Scientist: The target is a Rieske domain-containing protein from Thermodesulfobacteriales: MKKNSRRDFLAVGAKLFLGGLAATGFYMAFHTFPRPPKKIFIKKEEIKNKDFYVAEDFFLVKKHKSWLALSRRCPHLGCRVNFDPRQGIFICPCHQSRFTKTGRYIAGPAKKDLDVLTIMPKEGGFIVELPG

The starting nanobody is: QVQLQESGGGLVQAGGSLRLSCAASGRTSSIYAMGWFRQAPGKEREFVAAIKWSDGSTYDADSVKGRFAISRDNAKNTVYLQMNSLKPEDTAVYYCAAVSPSSRNFLNEDELYWGQGTQVTVSS

Modelled complex:
């Protein structure tokens, strides 16, 4: 038998063990750390002369001289909320939760307001922040 | 409700550094984010930097990116603005500002809580 065969076996075993720990550690870190928020830039030209703006994941509603950003994620089960222009309200298509045009709960299983999102100034427009 | 008190302003030579502080008191549960604006003579007030109270994420104006850094000390209800590589055009009154959780909008200055301001003067 080669003098180093036991050492070679243990070295391979140690490398596999350390590789497994690294993979496990990465998996645990990836699933336990909070994801960073997304920052969406809105050019001032995109909202010029508007009181209402629909994005993929949020609404912008104008209040006097300022904007309010509302998540389109329904608080009930996370369905994408839509605006009904006939009633002037937001309606979740999944279970018909209803919200005022400023995002305040009216009726349905959501039982809480739409989330208000962060708006920060940025050169040429502003940033809306979405949870990650 | 919320009281904001700035400190740390003064006179500094170009290329120098200065650290501003803003201590919040009162109903600090009414604070979602804090930040800094500045106003030079004859100019409109402009956004400088902000930090979210809960997670420490930061926002910087392009004009100060890489030179200014905002940070917080939750135990002291205080935010800091570290200003490095100062230029004469950074001369302004610097105002601390805070926004409530119900607004979360730093774009509309009418909805912010304001400090009284601290003068920063950068000589050439």
């Amino acid at each position: 038998m080669k003098k180093n065969s036991r050492r070679d076996f243990l070295a391979v075993g140690a490398k596999l063990f350390l590789g497994g720990l690294a993979a496990t550690g990465f998996y645990m870190a990836f699933h336990t750390f909070p994801r960073p928020p997304k920052k969406i830039f809105i050019k001032k030209e995109e909202i010029k002369n508007k009181d209402f703006y629909v994005a993929e994941d949020f609404f912008l509603v104008k209040k006097h001289k300022s904007w309010l950003a509302l998540s389109r994620r329904c608080p009930h089960l996370g369905c994408r909320v839509n605006f009904d222009p006939r009633q002037g309200i937001f309606i979740c298509p999944c279970h018909q939760s209803r919200f005022t045009k400023t995002g305040r709960y009216i009726a349905g299983p959501a039982k809480k307001d739409l989330d208000v999102l962060t708006i920060m100034p940025k050169e040429g427009g502003f940033i809306v922040e979405l949870p990650g | 409700q919320v009281q904001l008190q700035e400190s740390g302003g003064g006179l500094v030579q170009a290329g120098g550094s200065l650290r501003l502080s803003c201590a919040a008191s009162g109903r600090t549960s009414s604070i979602y984010a804090m930040g800094w604006f500045r106003q030079a003579p004859g100019k409109e007030r402009e956004f400088v930097a902000a930090i979210k109270w809960s997670d420490g994420s930061t926002y910087d104006a392009d004009s100060v990116k890489g030179r200014f850094a905002i940070s917080r000390d939750n135990a002291k209800n205080t935010v800091y603005l570290q200003m490095n590589s100062l230029k004469p055009e950074d001369t302004a009154v610097y105002y601390c500002a805070a926004v409530s959780p119900s607004s979360r909008n730093f774009l509309n200055e009418d909805e912010l809580y304001w400090g009284q301001g601290t003068q920063v003067t950068v000589s050439s």

Colleague: All structures and outcomes here are computed, with none measured by experiment.

Scientist: Numbering each chain sequentially, what do the nanobody swaps Tyr32Arg in CDR1 and Asn105Asp in CDR3 do?

Colleague: The design is predicted to bind much worse, so the start remains the parent. There, Tyr32 hydrogen-bonds to and rests against target Thr118, while Asn105 hydrogen-bonds to the target's Trp67 backbone and touches Ile119. The variant has no reliable pose, and either new charge could be responsible.

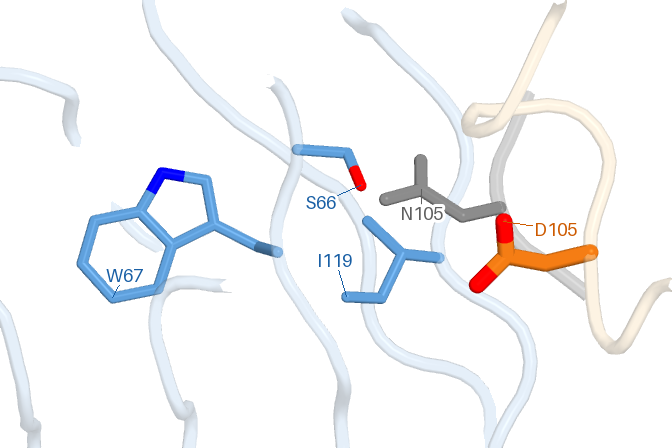
Asn105Asp near target Ser66, Trp67 and Ile119, with the old side chain gray, the new one orange and target residues blue. In every panel, a dashed line is a polar contact in that particular model; the description keeps to bonds found in a majority of the models.

Scientist: What about Tyr32His with Asn108Asp in CDR3?

Colleague: This pair is predicted to improve binding and becomes the parent. His32 keeps the hydrogen bond to target Thr118 without tyrosine's packing, and Asp108 sits against target Ser66 as asparagine does. Elsewhere, binder Arg104 loses its hydrogen bond to the target's Val116 backbone, and binder Asp55 comes near target Glu129. These contacts don't explain the gain.

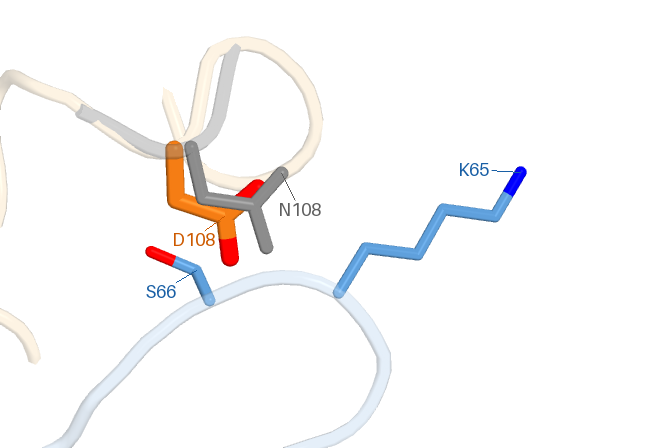
Asn108Asp beside target Lys65 and Ser66.

Scientist: How does Asn105Leu fare?

Colleague: It is expected to reduce affinity sharply and is dropped. The parent's Asn105 hydrogen-bonds to target Ser66 and the Trp67 backbone. Leucine is similar in size but cannot form those bonds, which may be why no convincing pose emerges.

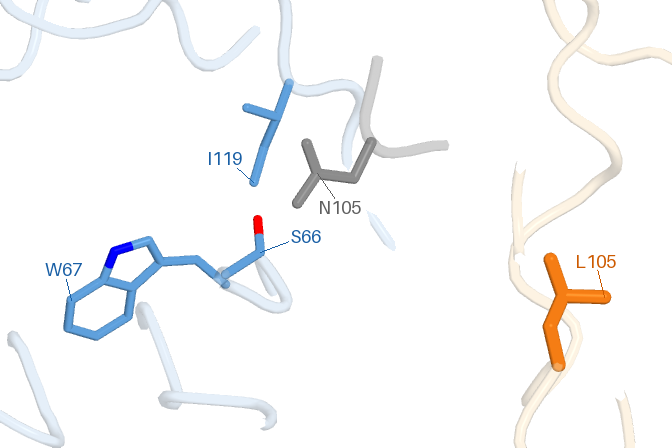
Asn105Leu laid onto the parent's pose, near target Ser66, Trp67 and Ile119.

Scientist: And Tyr59Lys, in CDR2?

Colleague: Binding is predicted to be much worse, so Tyr59 stays. It lies against target Lys39 and Met120 and hydrogen-bonds to Glu129. Lysine might pair with that glutamate, but it removes the ring and brings positive charge near Lys39. That is inference, as the variant's placement is uncertain.

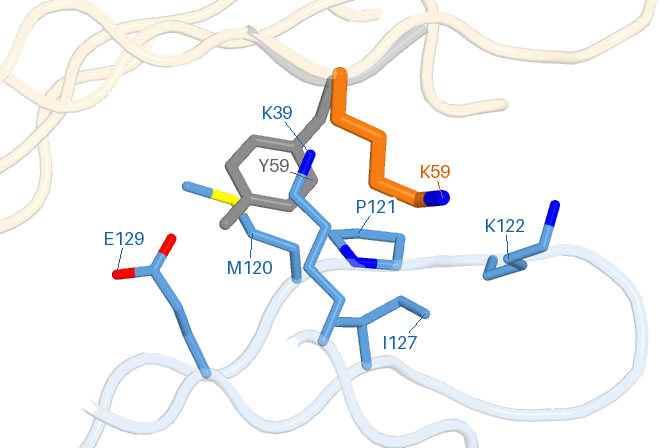
Tyr59Lys laid onto the parent's pose, near target Lys39, Met120 and Glu129.

Scientist: What does Asp55Glu do in the same loop?

Colleague: It is predicted to leave binding about the same, and the parent stands. Either acid sits near target Glu129, so the extra length leaves like charges close together.

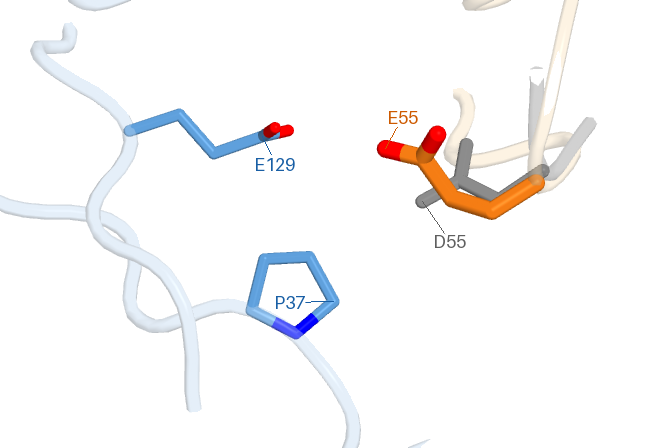
Asp55Glu near target Pro37 and Glu129.

Scientist: Suppose CDR2 takes Lys52Ile and Ser57Arg together.

Colleague: That design is expected to enhance affinity, and both swaps carry forward. Lys52's salt bridge to target Glu129 goes, with Ile52 only grazing Thr118 and Met120. Arg57 takes over the bridge and packs against target Pro37, both of which serine hardly reaches. Binder Asp55 no longer crowds Glu129. Binder Asp108 and Glu111 gain hydrogen bonds to the target's Trp67 backbone and Ser66 respectively, while Thr58 and Asn105 each lose one. The relocated bridge may help, but neither swap is tested alone.

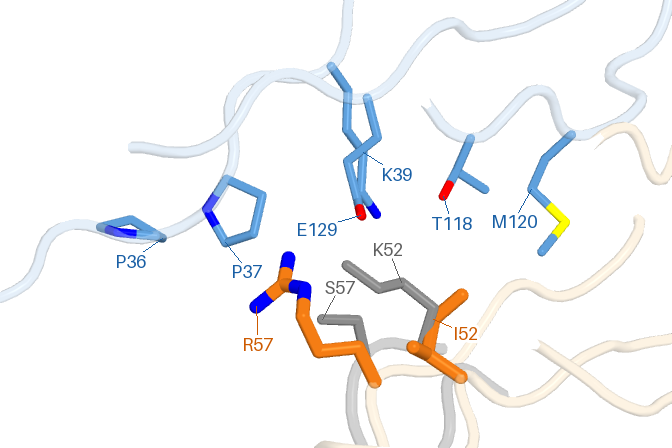
Lys52Ile and Ser57Arg near target Pro37, Thr118, Met120 and Glu129.

Scientist: How about Tyr59His with Phe106Gly in CDR3?

Colleague: They are predicted to impair binding severely and are discarded. The parent's Tyr59 touches target Lys39, Met120, Ile127 and Glu129. Its Phe106 covers Met120 and forms a backbone hydrogen bond with target Ile119. No dependable pose remains, perhaps because histidine has less reach and glycine removes a ring while loosening the loop.

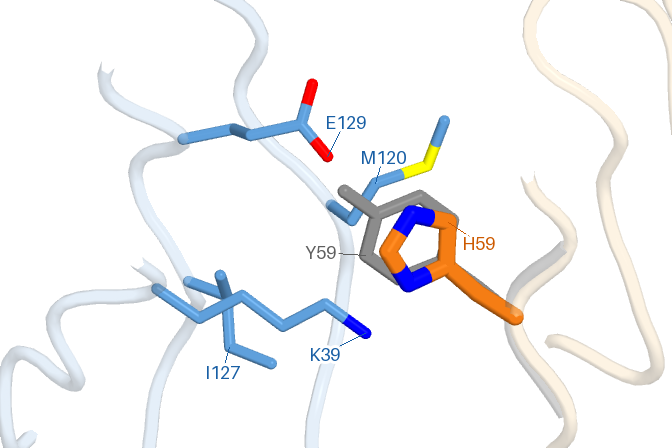
Tyr59His laid onto the parent's pose, near target Lys39, Met120, Ile127 and Glu129.

Scientist: What happens with Glu111Asp in CDR3?

Colleague: Predicted affinity is essentially unchanged, so Glu111 stays. The shorter aspartate loses the packing against target Ser66 but keeps the hydrogen bond, suggesting that either acid can serve this hydroxyl.

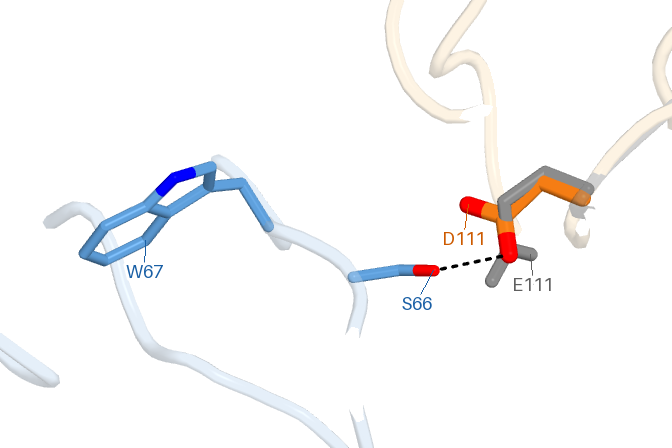
Glu111Asp beside target Ser66 and Trp67.

Scientist: And Ser102Asp with Phe106Leu, both in CDR3?

Colleague: The pair is predicted to bind far worse and is not kept. Yet Asp102, like serine, only brushes target Leu68 and Val116, and Leu106 keeps the Ile119 backbone bond while touching Met120 and Pro121. Binder Asp108 trades its bond to the Trp67 backbone for one to Ser66, and Glu111 loses its Ser66 bond. A charge beside hydrophobic residues or the missing ring could matter, but the contacts hardly explain so large a drop.

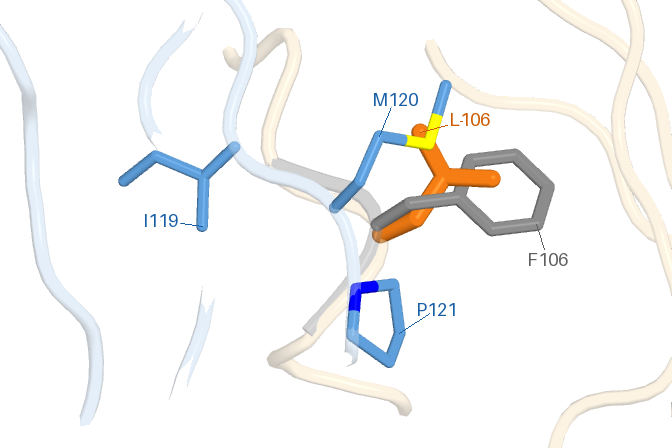
Phe106Leu against target Ile119, Met120 and Pro121.

Scientist: What of Ala33Tyr in CDR1 with Ser102Met?

Colleague: Together they are expected to reduce affinity greatly, leaving the parent in place. Ala33 just reaches target Met120, and Ser102 skims Leu68 and Val116. The variant lacks a credible pose, so there may be too little room for one or both larger side chains.

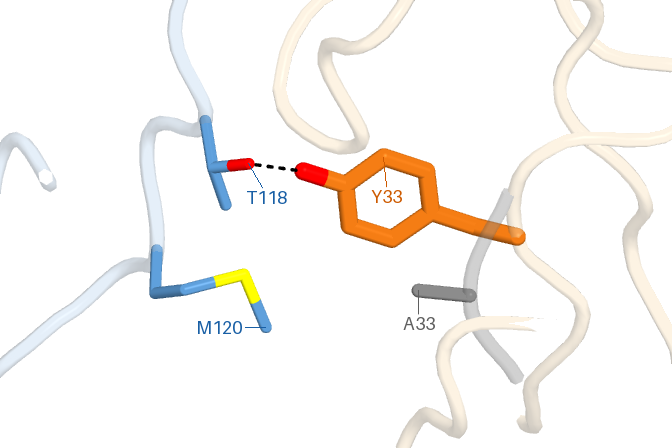
Ala33Tyr near target Thr118 and Met120.

Scientist: How does Leu107Tyr in CDR3 come out?

Colleague: It is predicted to bind better and becomes the parent. Leucine packs against target Ile119, Pro121 and Phe126. Tyrosine gives up Ile119, keeps the other two and reaches Gly125. Its flat ring plausibly suits a surface formed by proline, glycine and phenylalanine.

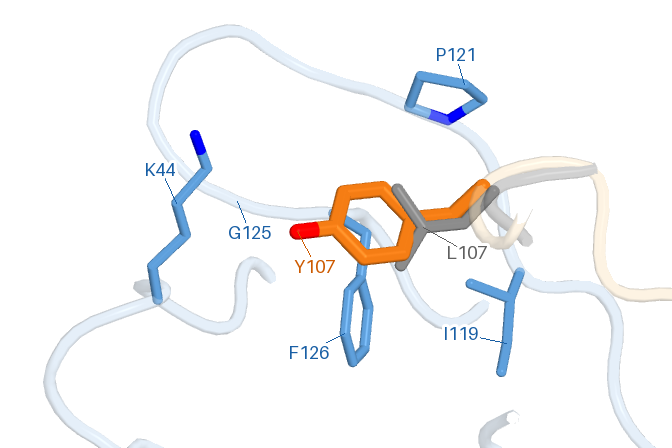
Leu107Tyr near target Ile119, Pro121, Gly125 and Phe126.

Scientist: And Pro101Lys, in that loop too?

Colleague: No real change in binding is predicted, and Pro101 is retained. Proline makes only glancing contact with target Val116 and lysine finds no lasting partner, so this position seems peripheral.

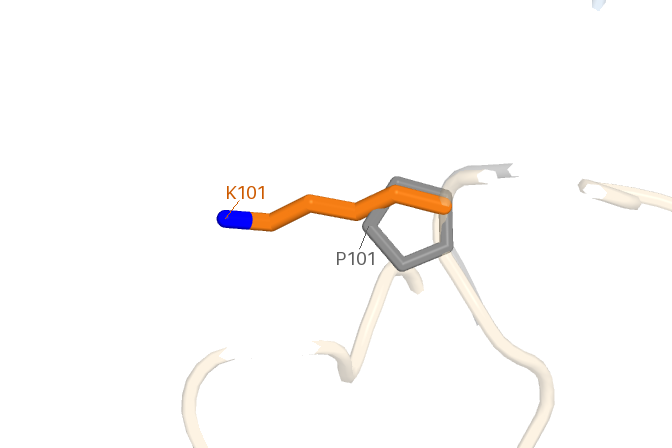
Pro101Lys, with no target residue close enough to draw.

Scientist: What does Asp108Phe do?

Colleague: It is predicted to impair binding, so Asp108 stays. Phenylalanine adds packing against target Ile47, Trp67 and Phe126, but loses the hydrogen bond to the Trp67 backbone. Binder Glu111 also loses its Ser66 bond, although Asn105 regains one and Asp110 meets target Lys65. Extra hydrophobic contact apparently fails to offset the disturbed polar arrangement.

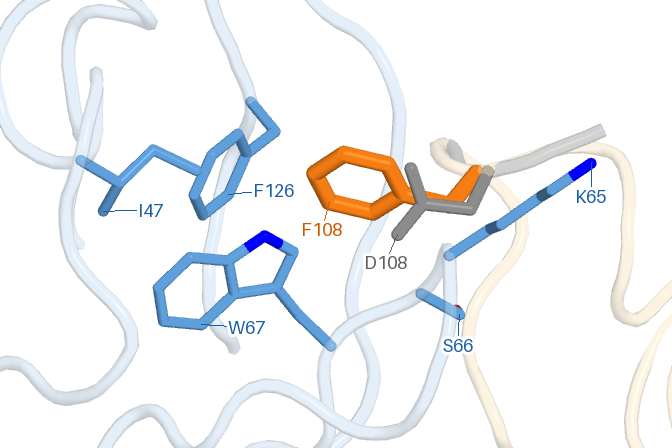
Asp108Phe among target Ile47, Ser66, Trp67 and Phe126.

Scientist: What about Phe106Ala with Tyr107Val?

Colleague: Much worse binding is predicted, and both are rejected. The parent's two rings cover target Met120, Pro121, Gly125 and Phe126. Shrinking both probably strips away much of that packing, though the variant has no trustworthy pose to inspect.

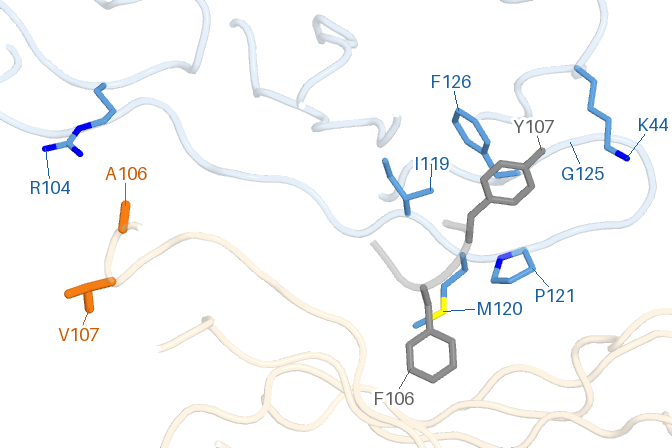
Phe106Ala and Tyr107Val laid onto the parent's pose, near target Met120, Pro121, Gly125 and Phe126.

Scientist: And Arg57Met with Phe106Ile?

Colleague: These are expected to reduce affinity steeply, and the parent holds. Methionine cannot replace Arg57's salt bridge to target Glu129, and branched isoleucine may fit Met120 and Pro121 less well than phenylalanine. With no settled pose, either could be the cause.

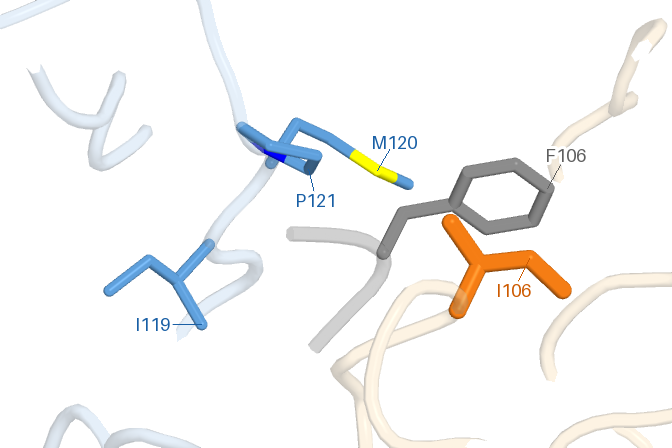
Phe106Ile near target Ile119, Met120 and Pro121.

Scientist: Which design is best overall?

Colleague: The one carrying Tyr32His, Lys52Ile, Ser57Arg, Leu107Tyr and Asn108Asp. It has a confidently modelled interface and is predicted to bind far better than the start: QVQLQESGGGLVQAGGSLRLSCAASGRTSSIHAMGWFRQAPGKEREFVAAIIWSDGRTYDADSVKGRFAISRDNAKNTVYLQMNSLKPEDTAVYYCAAVSPSSRNFYDEDELYWGQGTQVTVSS

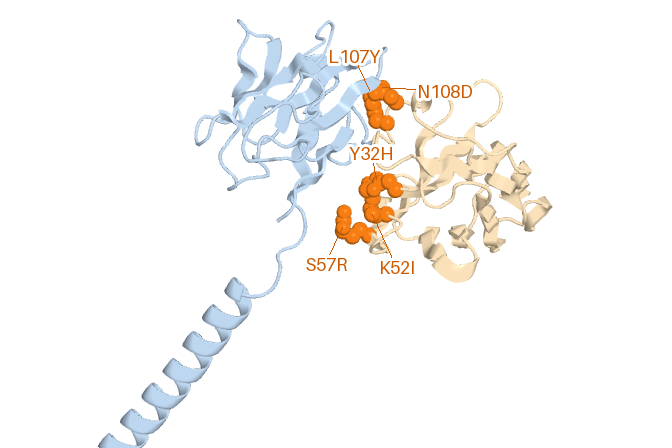
The final complex, with the target pale blue, the binder pale orange and changed side chains as orange spheres.

Scientist: So what does this target want from a binder?

Colleague: The predictions favor a CDR3 whose Arg104 and Phe106 pair backbone to backbone with target Ile119, with aromatic rings at binder positions 59, 106 and 107 covering the target's Met120 to Phe126 patch. Binder Phe47 and Ala50 add packing there. Target Ser66 and Trp67 suit polar partners: Asn105, Asp108 and either acid at 111. Target Glu129 takes a salt bridge from Arg57 and a hydrogen bond from Tyr59, while Thr118 hydrogen-bonds with His32.

They argue against leucine at binder position 105, phenylalanine at 108 and lysine at 59. Replacing Phe106 or enlarging residues 33 and 102 also looks risky, though those swaps appear only in pairs.